The binder covered a surface made mostly of β-strands on the SecDF P1 head subdomain domain-containing protein from Pedobacter. This surface offered an exposed strand edge, an adjoining hydrophobic patch and, to one side, a tyrosine among charged and polar residues.

Target sequence: MKALVNTILILIISFGNALSDVPKNKLQSGWYLITDNKTSTSIKLNKSDKVYMIEKEIFISVKSIAHMEVAMERYGNRNNPILNFTLDSDASSKLGSLSSGFNTNRQMGLIINNKLIQVVTIFGEFSGNKISLAGKFTKEELLKLKTSIEDEKH

Starting sequence of the 89-residue minibinder: MEEEKEIKISIKVNDKKKDLVIKDKKDEIEIYDSNGKLLAQIKKGEYMFAFIDDDFSLDDMLQVFEKLPSISELQVFDEDGESLIISRR

In silico complex, binder last:
Amino acid sequence: MKALVNTILILIISFGNALSDVPKNKLQSGWYLITDNKTSTSIKLNKSDKVYMIEKEIFISVKSIAHMEVAMERYGNRNNPILNFTLDSDASSKLGSLSSGFNTNRQMGLIINNKLIQVVTIFGEFSGNKISLAGKFTKEELLKLKTSIEDEKH
Amino acid sequence: MEEEKEIKISIKVNDKKKDLVIKDKKDEIEIYDSNGKLLAQIKKGEYMFAFIDDDFSLDDMLQVFEKLPSISELQVFDEDGESLIISRR
């Protein structure tokens, strides 16, 4: 009896935490800087047990994506789906400024629909305008992510 | 005709030397272990990106990048969904 009560209490606490994680403020989709600050917002990487802390202010909004393309790329005997983002010039400049100077190893997380989709580590000085998303995604999942971004940009 | 260049390098994995064979082709660069297993593949183009095998880490790929001075910028994807952007500047 007492063990059942403790189990129910744990489930209620866990359920309450899930309810408190439904925010009034939907996060804007885009890239957020990753931080070591333990008082920052925590979010779990989608399809992973890894948890990251993100800065409150968005770094690069999805509104700064000028072009998106889903492509299939060969690796050995496999075809891997990839979602290519082309950033506008302002976003590219922000990313270049982040990776220059004293700190050459920075992380940012892509958030779409309140889910952390990807963590990117930048080593060195980034000078391009393209970022890509690949890994544990099916083509269908990447097409859905692309559509979600297009819808948010309305 | 196909243009291909073979490069042999060594990297460190857990304080042990690991020998790699790099095949630099027209449209891609392939990275093999000494037994002929494909460990990584870099796609050439306007934007360069790479996929890596489970037995090859992002850190291993960083060591390879340091030995390939012709590549100025590269995004590497592992099978776990993390990625690394490496830039020479």

All structures were predicted by computer, and each effect was calculated from the modelled interface rather than measured.

In the starting design, binder Ser83, Ile85 and Ser87 formed backbone hydrogen bonds with target Val119, Thr121 and Phe123, pairing the two strands. Binder Phe49, Phe51 and Phe77 covered the neighbouring surface, from target Tyr75 to Ala134. Each variant was built on and compared with the reference, meaning the best design so far, initially the starting design.

L38I+Q75T had a negative predicted effect. Binder Leu38 had rested against target Tyr75, while binder Gln75 had contacted target Ser132 and hydrogen-bonded to its backbone. Neither replacement kept a steady contact. The β-branched side chains may have lacked the necessary reach, although their separate costs were unresolved.

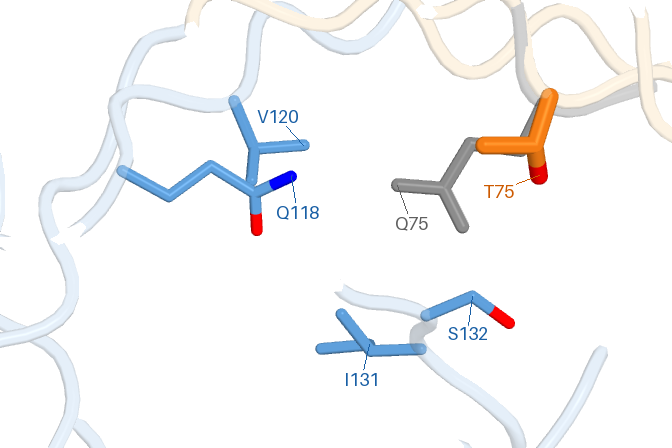
Q75T is shown near target Ile131 and Ser132, with the old side chain gray, the new one orange and target residues blue. Dashes in these pictures mark polar contacts in a single prediction; some don't hold up in repeat predictions, and the text doesn't count them.

The predicted effect of S83F was negative. Binder Ser83 had hydrogen-bonded to target Gln118. Phenylalanine instead lay against target Gln118, Val120 and Ile131 while preserving the backbone pairing. The added packing brought no net benefit, suggesting that a bulky ring fitted this part of the strand poorly.

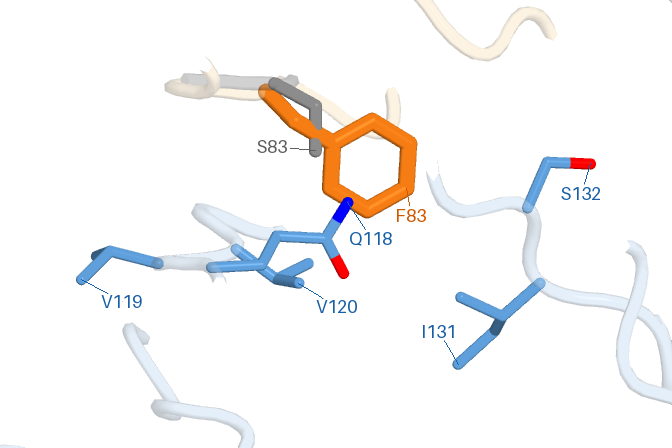
S83F is shown with target Gln118, Val120 and Ile131.

For S87M, the predicted effect was neutral, and the reference stayed. Methionine kept the backbone bond to target Phe123 but exchanged serine's hydrogen bond to the target Glu125 backbone for broader packing across Glu125, Phe126 and Ser127. The gain and loss may have roughly cancelled.

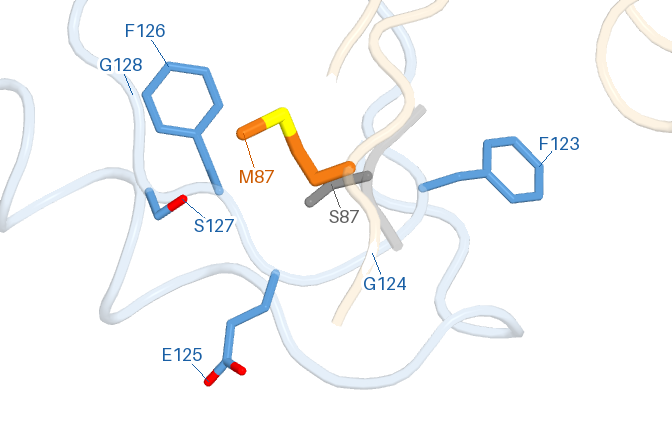
S87M is shown beside the target segment from Phe123 to Gly128.

Q41V+F51I+I86L was neutral in its predicted effect and was not adopted. Binder Val41 still touched target Tyr75 but lacked glutamine's hydrogen bonds to the backbone of target Arg74 and Gly76. Binder Ile51 retained target Tyr75 and Asn80 while losing Glu73 and Ala134. Binder Leu86 settled against target Phe123, which isoleucine had only grazed, possibly offsetting those losses.

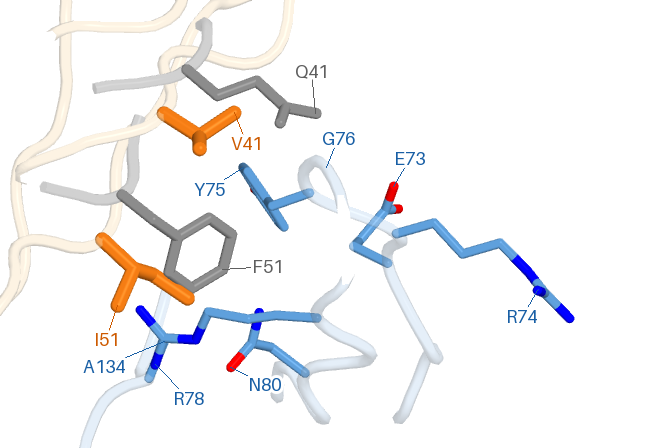
F51I and Q41V are shown around target Arg74, Tyr75, Gly76 and Asn80.

A40E produced a strongly negative predicted effect. Binder Ala40 had scarcely reached target Tyr75. Glutamate pressed against that ring, and binder Leu38 and Gln41 both lost their packing with it. A longer, charged side chain probably disrupted the arrangement that had accommodated the tyrosine.

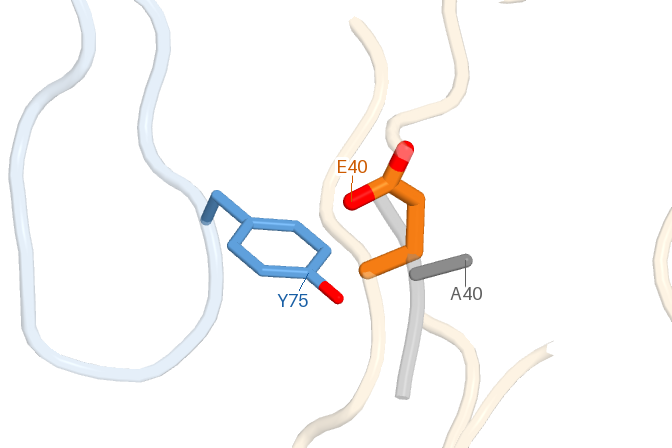
A40E is shown at target Tyr75, with the old binder superimposed on the new pose.

With F51T, the predicted effect was negative. Binder Phe51 had spanned target Glu73, Tyr75, Asn80 and Ala134, whereas threonine reached only Tyr75. Binder Leu38 also lost that tyrosine. Binder Lys43 gained contact with it and a salt bridge to target Glu73, but these apparently could not replace the broad nonpolar surface of the ring.

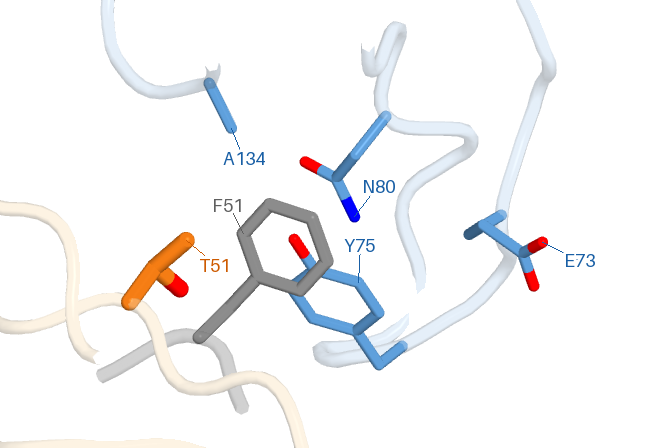
F51T is shown with target Glu73, Tyr75, Asn80 and Ala134.

L62I had a positive predicted effect, and this variant became the reference. Both leucine and isoleucine at this position in the binder's helix contacted target Phe123. The different branching may have improved the local fit, but the contacts did not explain the gain.

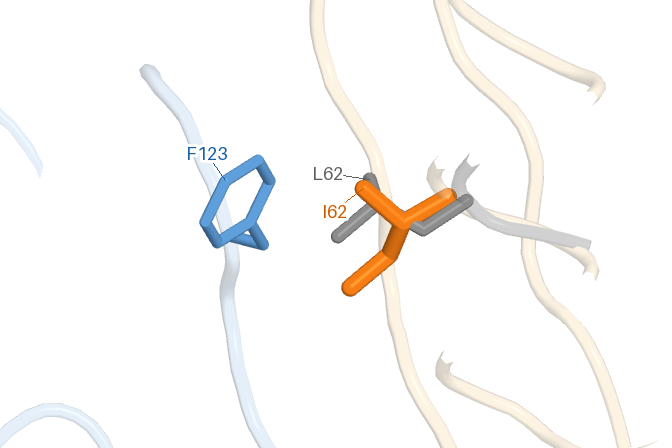
L62I is shown next to target Phe123.

The predicted effect of E28V+Y47V+I85T was strongly negative. Binder Val28 lost glutamate's salt bridge to target Arg74. Binder Val47 still touched target Lys130 but lacked tyrosine's hydrogen bonds to target Ser132. Binder Thr85 maintained the strand pairing and contact with target Phe126, yet no longer reached Val120. Placing a hydroxyl in this hydrophobic patch was plausibly costly, although any of the swaps could have contributed.

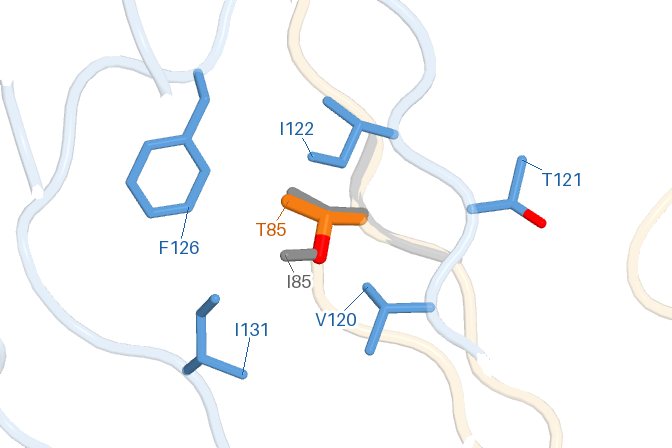
I85T is shown among target Val120, Ile122 and Phe126.

Q41K+F51I gave a strongly negative predicted effect. Binder Lys41 lost glutamine's bonds to the backbone of target Arg74 and Gly76, and binder Ile51 covered less surface than phenylalanine. The salt bridge from binder Glu28 to target Arg74 also disappeared. Because F51I had been tolerated alongside Q41V+I86L, the positive charge near target Arg74 was a plausible cause, though the absence of Leu86 from the binder could also have mattered.

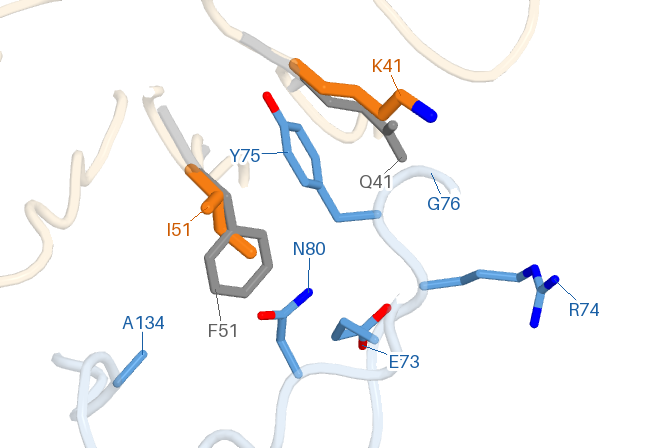
F51I and Q41K are shown near target Glu73, Arg74, Tyr75 and Asn80.

For E28Y+S83F+S87L, the predicted effect was strongly negative. Binder Tyr28 replaced the salt bridge to target Arg74 with simple packing. Binder Phe83 touched target Gln118 and Val120, and binder Leu87 touched target Phe123, but both positions lost their backbone hydrogen bonds, and the binder shifted on the target. Larger residues at binder positions 83 and 87 had each preserved the pairing when introduced alone, so crowding both ends of the strand may have loosened it.

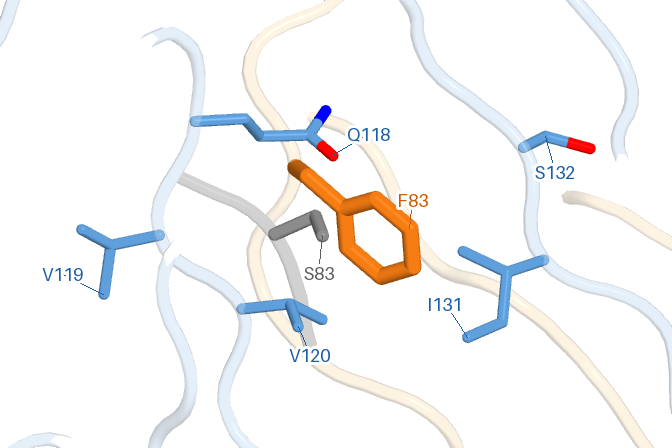
S83F is shown alongside target Gln118, Val119 and Val120.

F77L+E79D yielded a positive predicted effect, and both swaps joined L62I in the reference. Binder Leu77 kept contact with target Ser132 and Ala134 while giving up Ile82 and Leu133. Binder Glu79 had only brushed target Lys136 in the preceding reference, whereas Asp79 paired with its backbone and formed a salt bridge to target Arg78. The smaller side chains may have let the binder loop sit closer, but neither swap was tested alone.

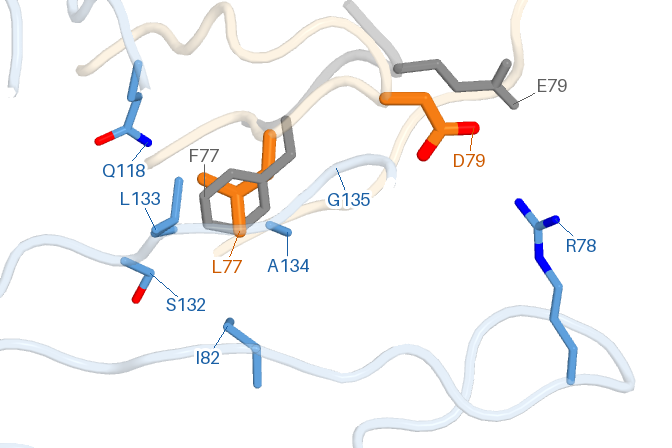
F77L and E79D are shown with target Arg78, Ile82, Ser132 and Ala134.

The predicted effect of E46K+D80N was neutral, leaving the reference unchanged. Binder Glu46 had made only marginal contact with target Lys130, and lysine found no steady partner. Binder Asn80 lost aspartate's salt bridge to target Lys136. These loop charges seemed to contribute little, as is common for ion pairs that compete with water.

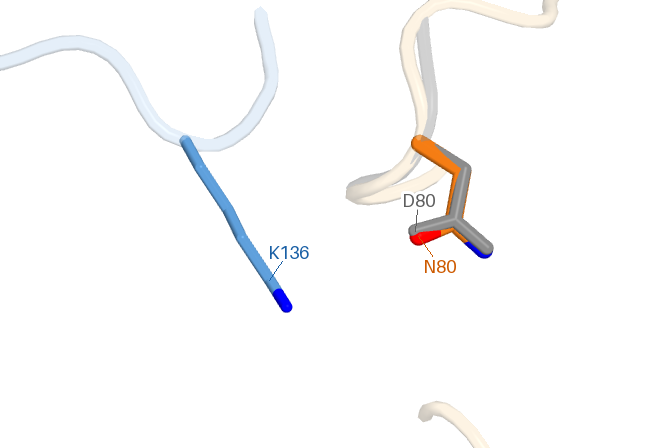
D80N is shown beside target Lys136.

With Y47H+E82N+I85L, the predicted effect was positive, and all three swaps entered the reference. Binder His47 kept contact with target Lys130 and a hydrogen bond to Ser132, losing the bond to Asn84. Binder Asn82 gave up a salt bridge to target Lys50. Binder Leu85, like isoleucine, lay against target Val120, Ile122 and Phe126 with its backbone pairing intact. Nearby, binder Glu73 and Gln75 gained packing against target Ser127 and Ser132, respectively. This suggested a closer overall fit, but the contacts did not identify a responsible swap.

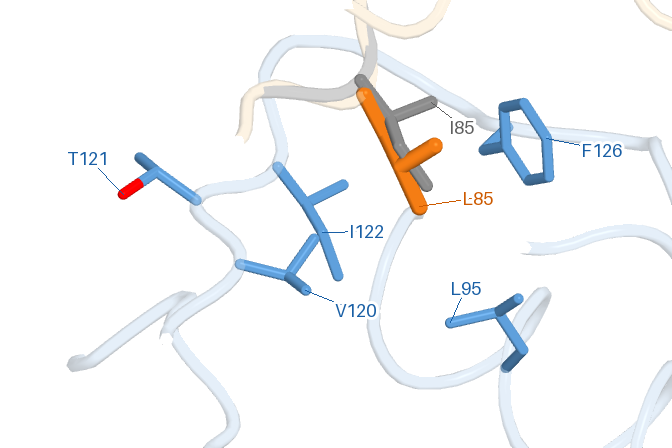
I85L is shown among target Leu95, Val120, Ile122 and Phe126.

L39M+S83D had a neutral predicted effect and was not carried forward. Binder Met39, like leucine, remained at the fringe of target Tyr75. Binder Asp83 kept the strand pairing and hydrogen-bonded to target Gln118, which serine had simply packed against in this reference. The position appeared to accept another small polar residue.

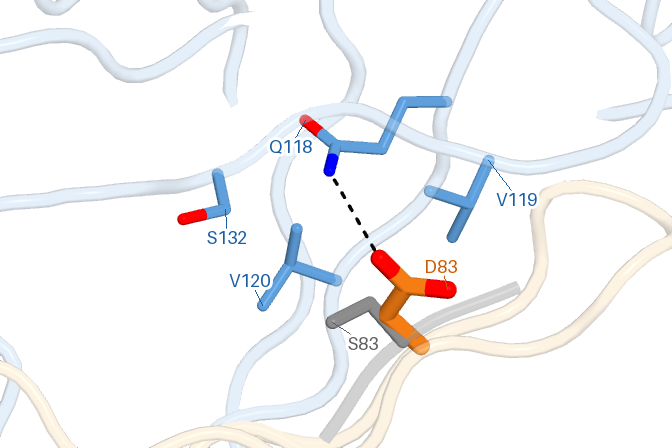
S83D is shown with target Gln118, Val119 and Val120.

E73V+S87T had a negative predicted effect. Binder Glu73 had hydrogen-bonded to the side chain of target Ser127 and the backbone of Ser127 and Gly128. Valine retained only packing against target Phe126. Because binder Thr87 reproduced serine's contacts, loss of the carboxylate that held this target loop was the likelier cause.

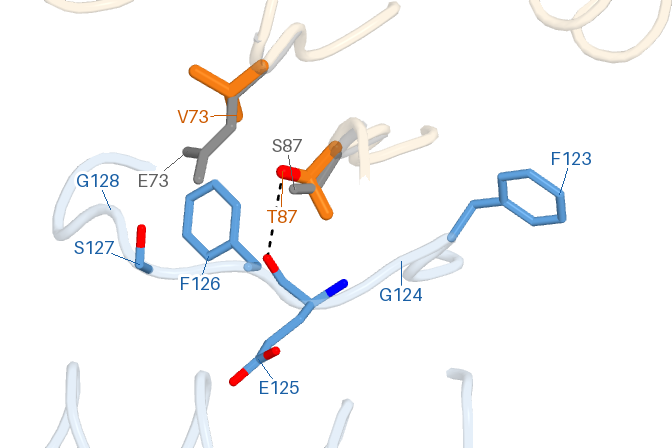
S87T and E73V are shown along target Glu125, Phe126, Ser127 and Gly128.

The best design overall carried Y47H+L62I+F77L+E79D+E82N+I85L. Its interface was predicted with confidence, and the combined predicted effect relative to the start was strongly positive.

Final sequence: MEEEKEIKISIKVNDKKKDLVIKDKKDEIEIYDSNGKLLAQIKKGEHMFAFIDDDFSLDDMIQVFEKLPSISELQVLDDDGNSLLISRR

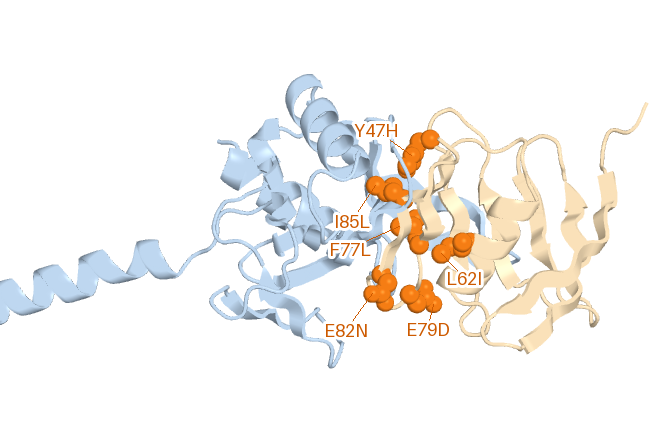
The final complex is shown with the target pale blue, the binder pale orange and side chains that differ from the start as orange spheres.

Taken together, the predictions favored a binder strand paired with target Val119, Thr121 and Phe123. On that strand they favored a small polar residue at position 83 and an aliphatic residue at 85, facing target Val120, Ile122 and Phe126, while position 87 accepted serine or methionine. Isoleucine at binder position 62, against target Phe123, was the only improvement isolated to a single swap. Around target Tyr75, the preferred binder kept Leu38, a small Ala40, an uncharged residue at 41 and a large hydrophobic one at 51.

The predictions also favored polar anchors from binder Glu28 to target Arg74, from binder Glu73 to the target Ser127 loop, and from binder His47 and Gln75 to target Ser132, together with the compact binder pair Leu77 and Asp79 near target Ala134 and Lys136. They disfavored glutamate at binder position 40, threonine at 51 and phenylalanine at 83. With less certainty, because the swaps came in combination, they argued against lysine at binder position 41, threonine at 85, removal of the carboxylates at 28 or 73, and bulky residues at both ends of the paired strand.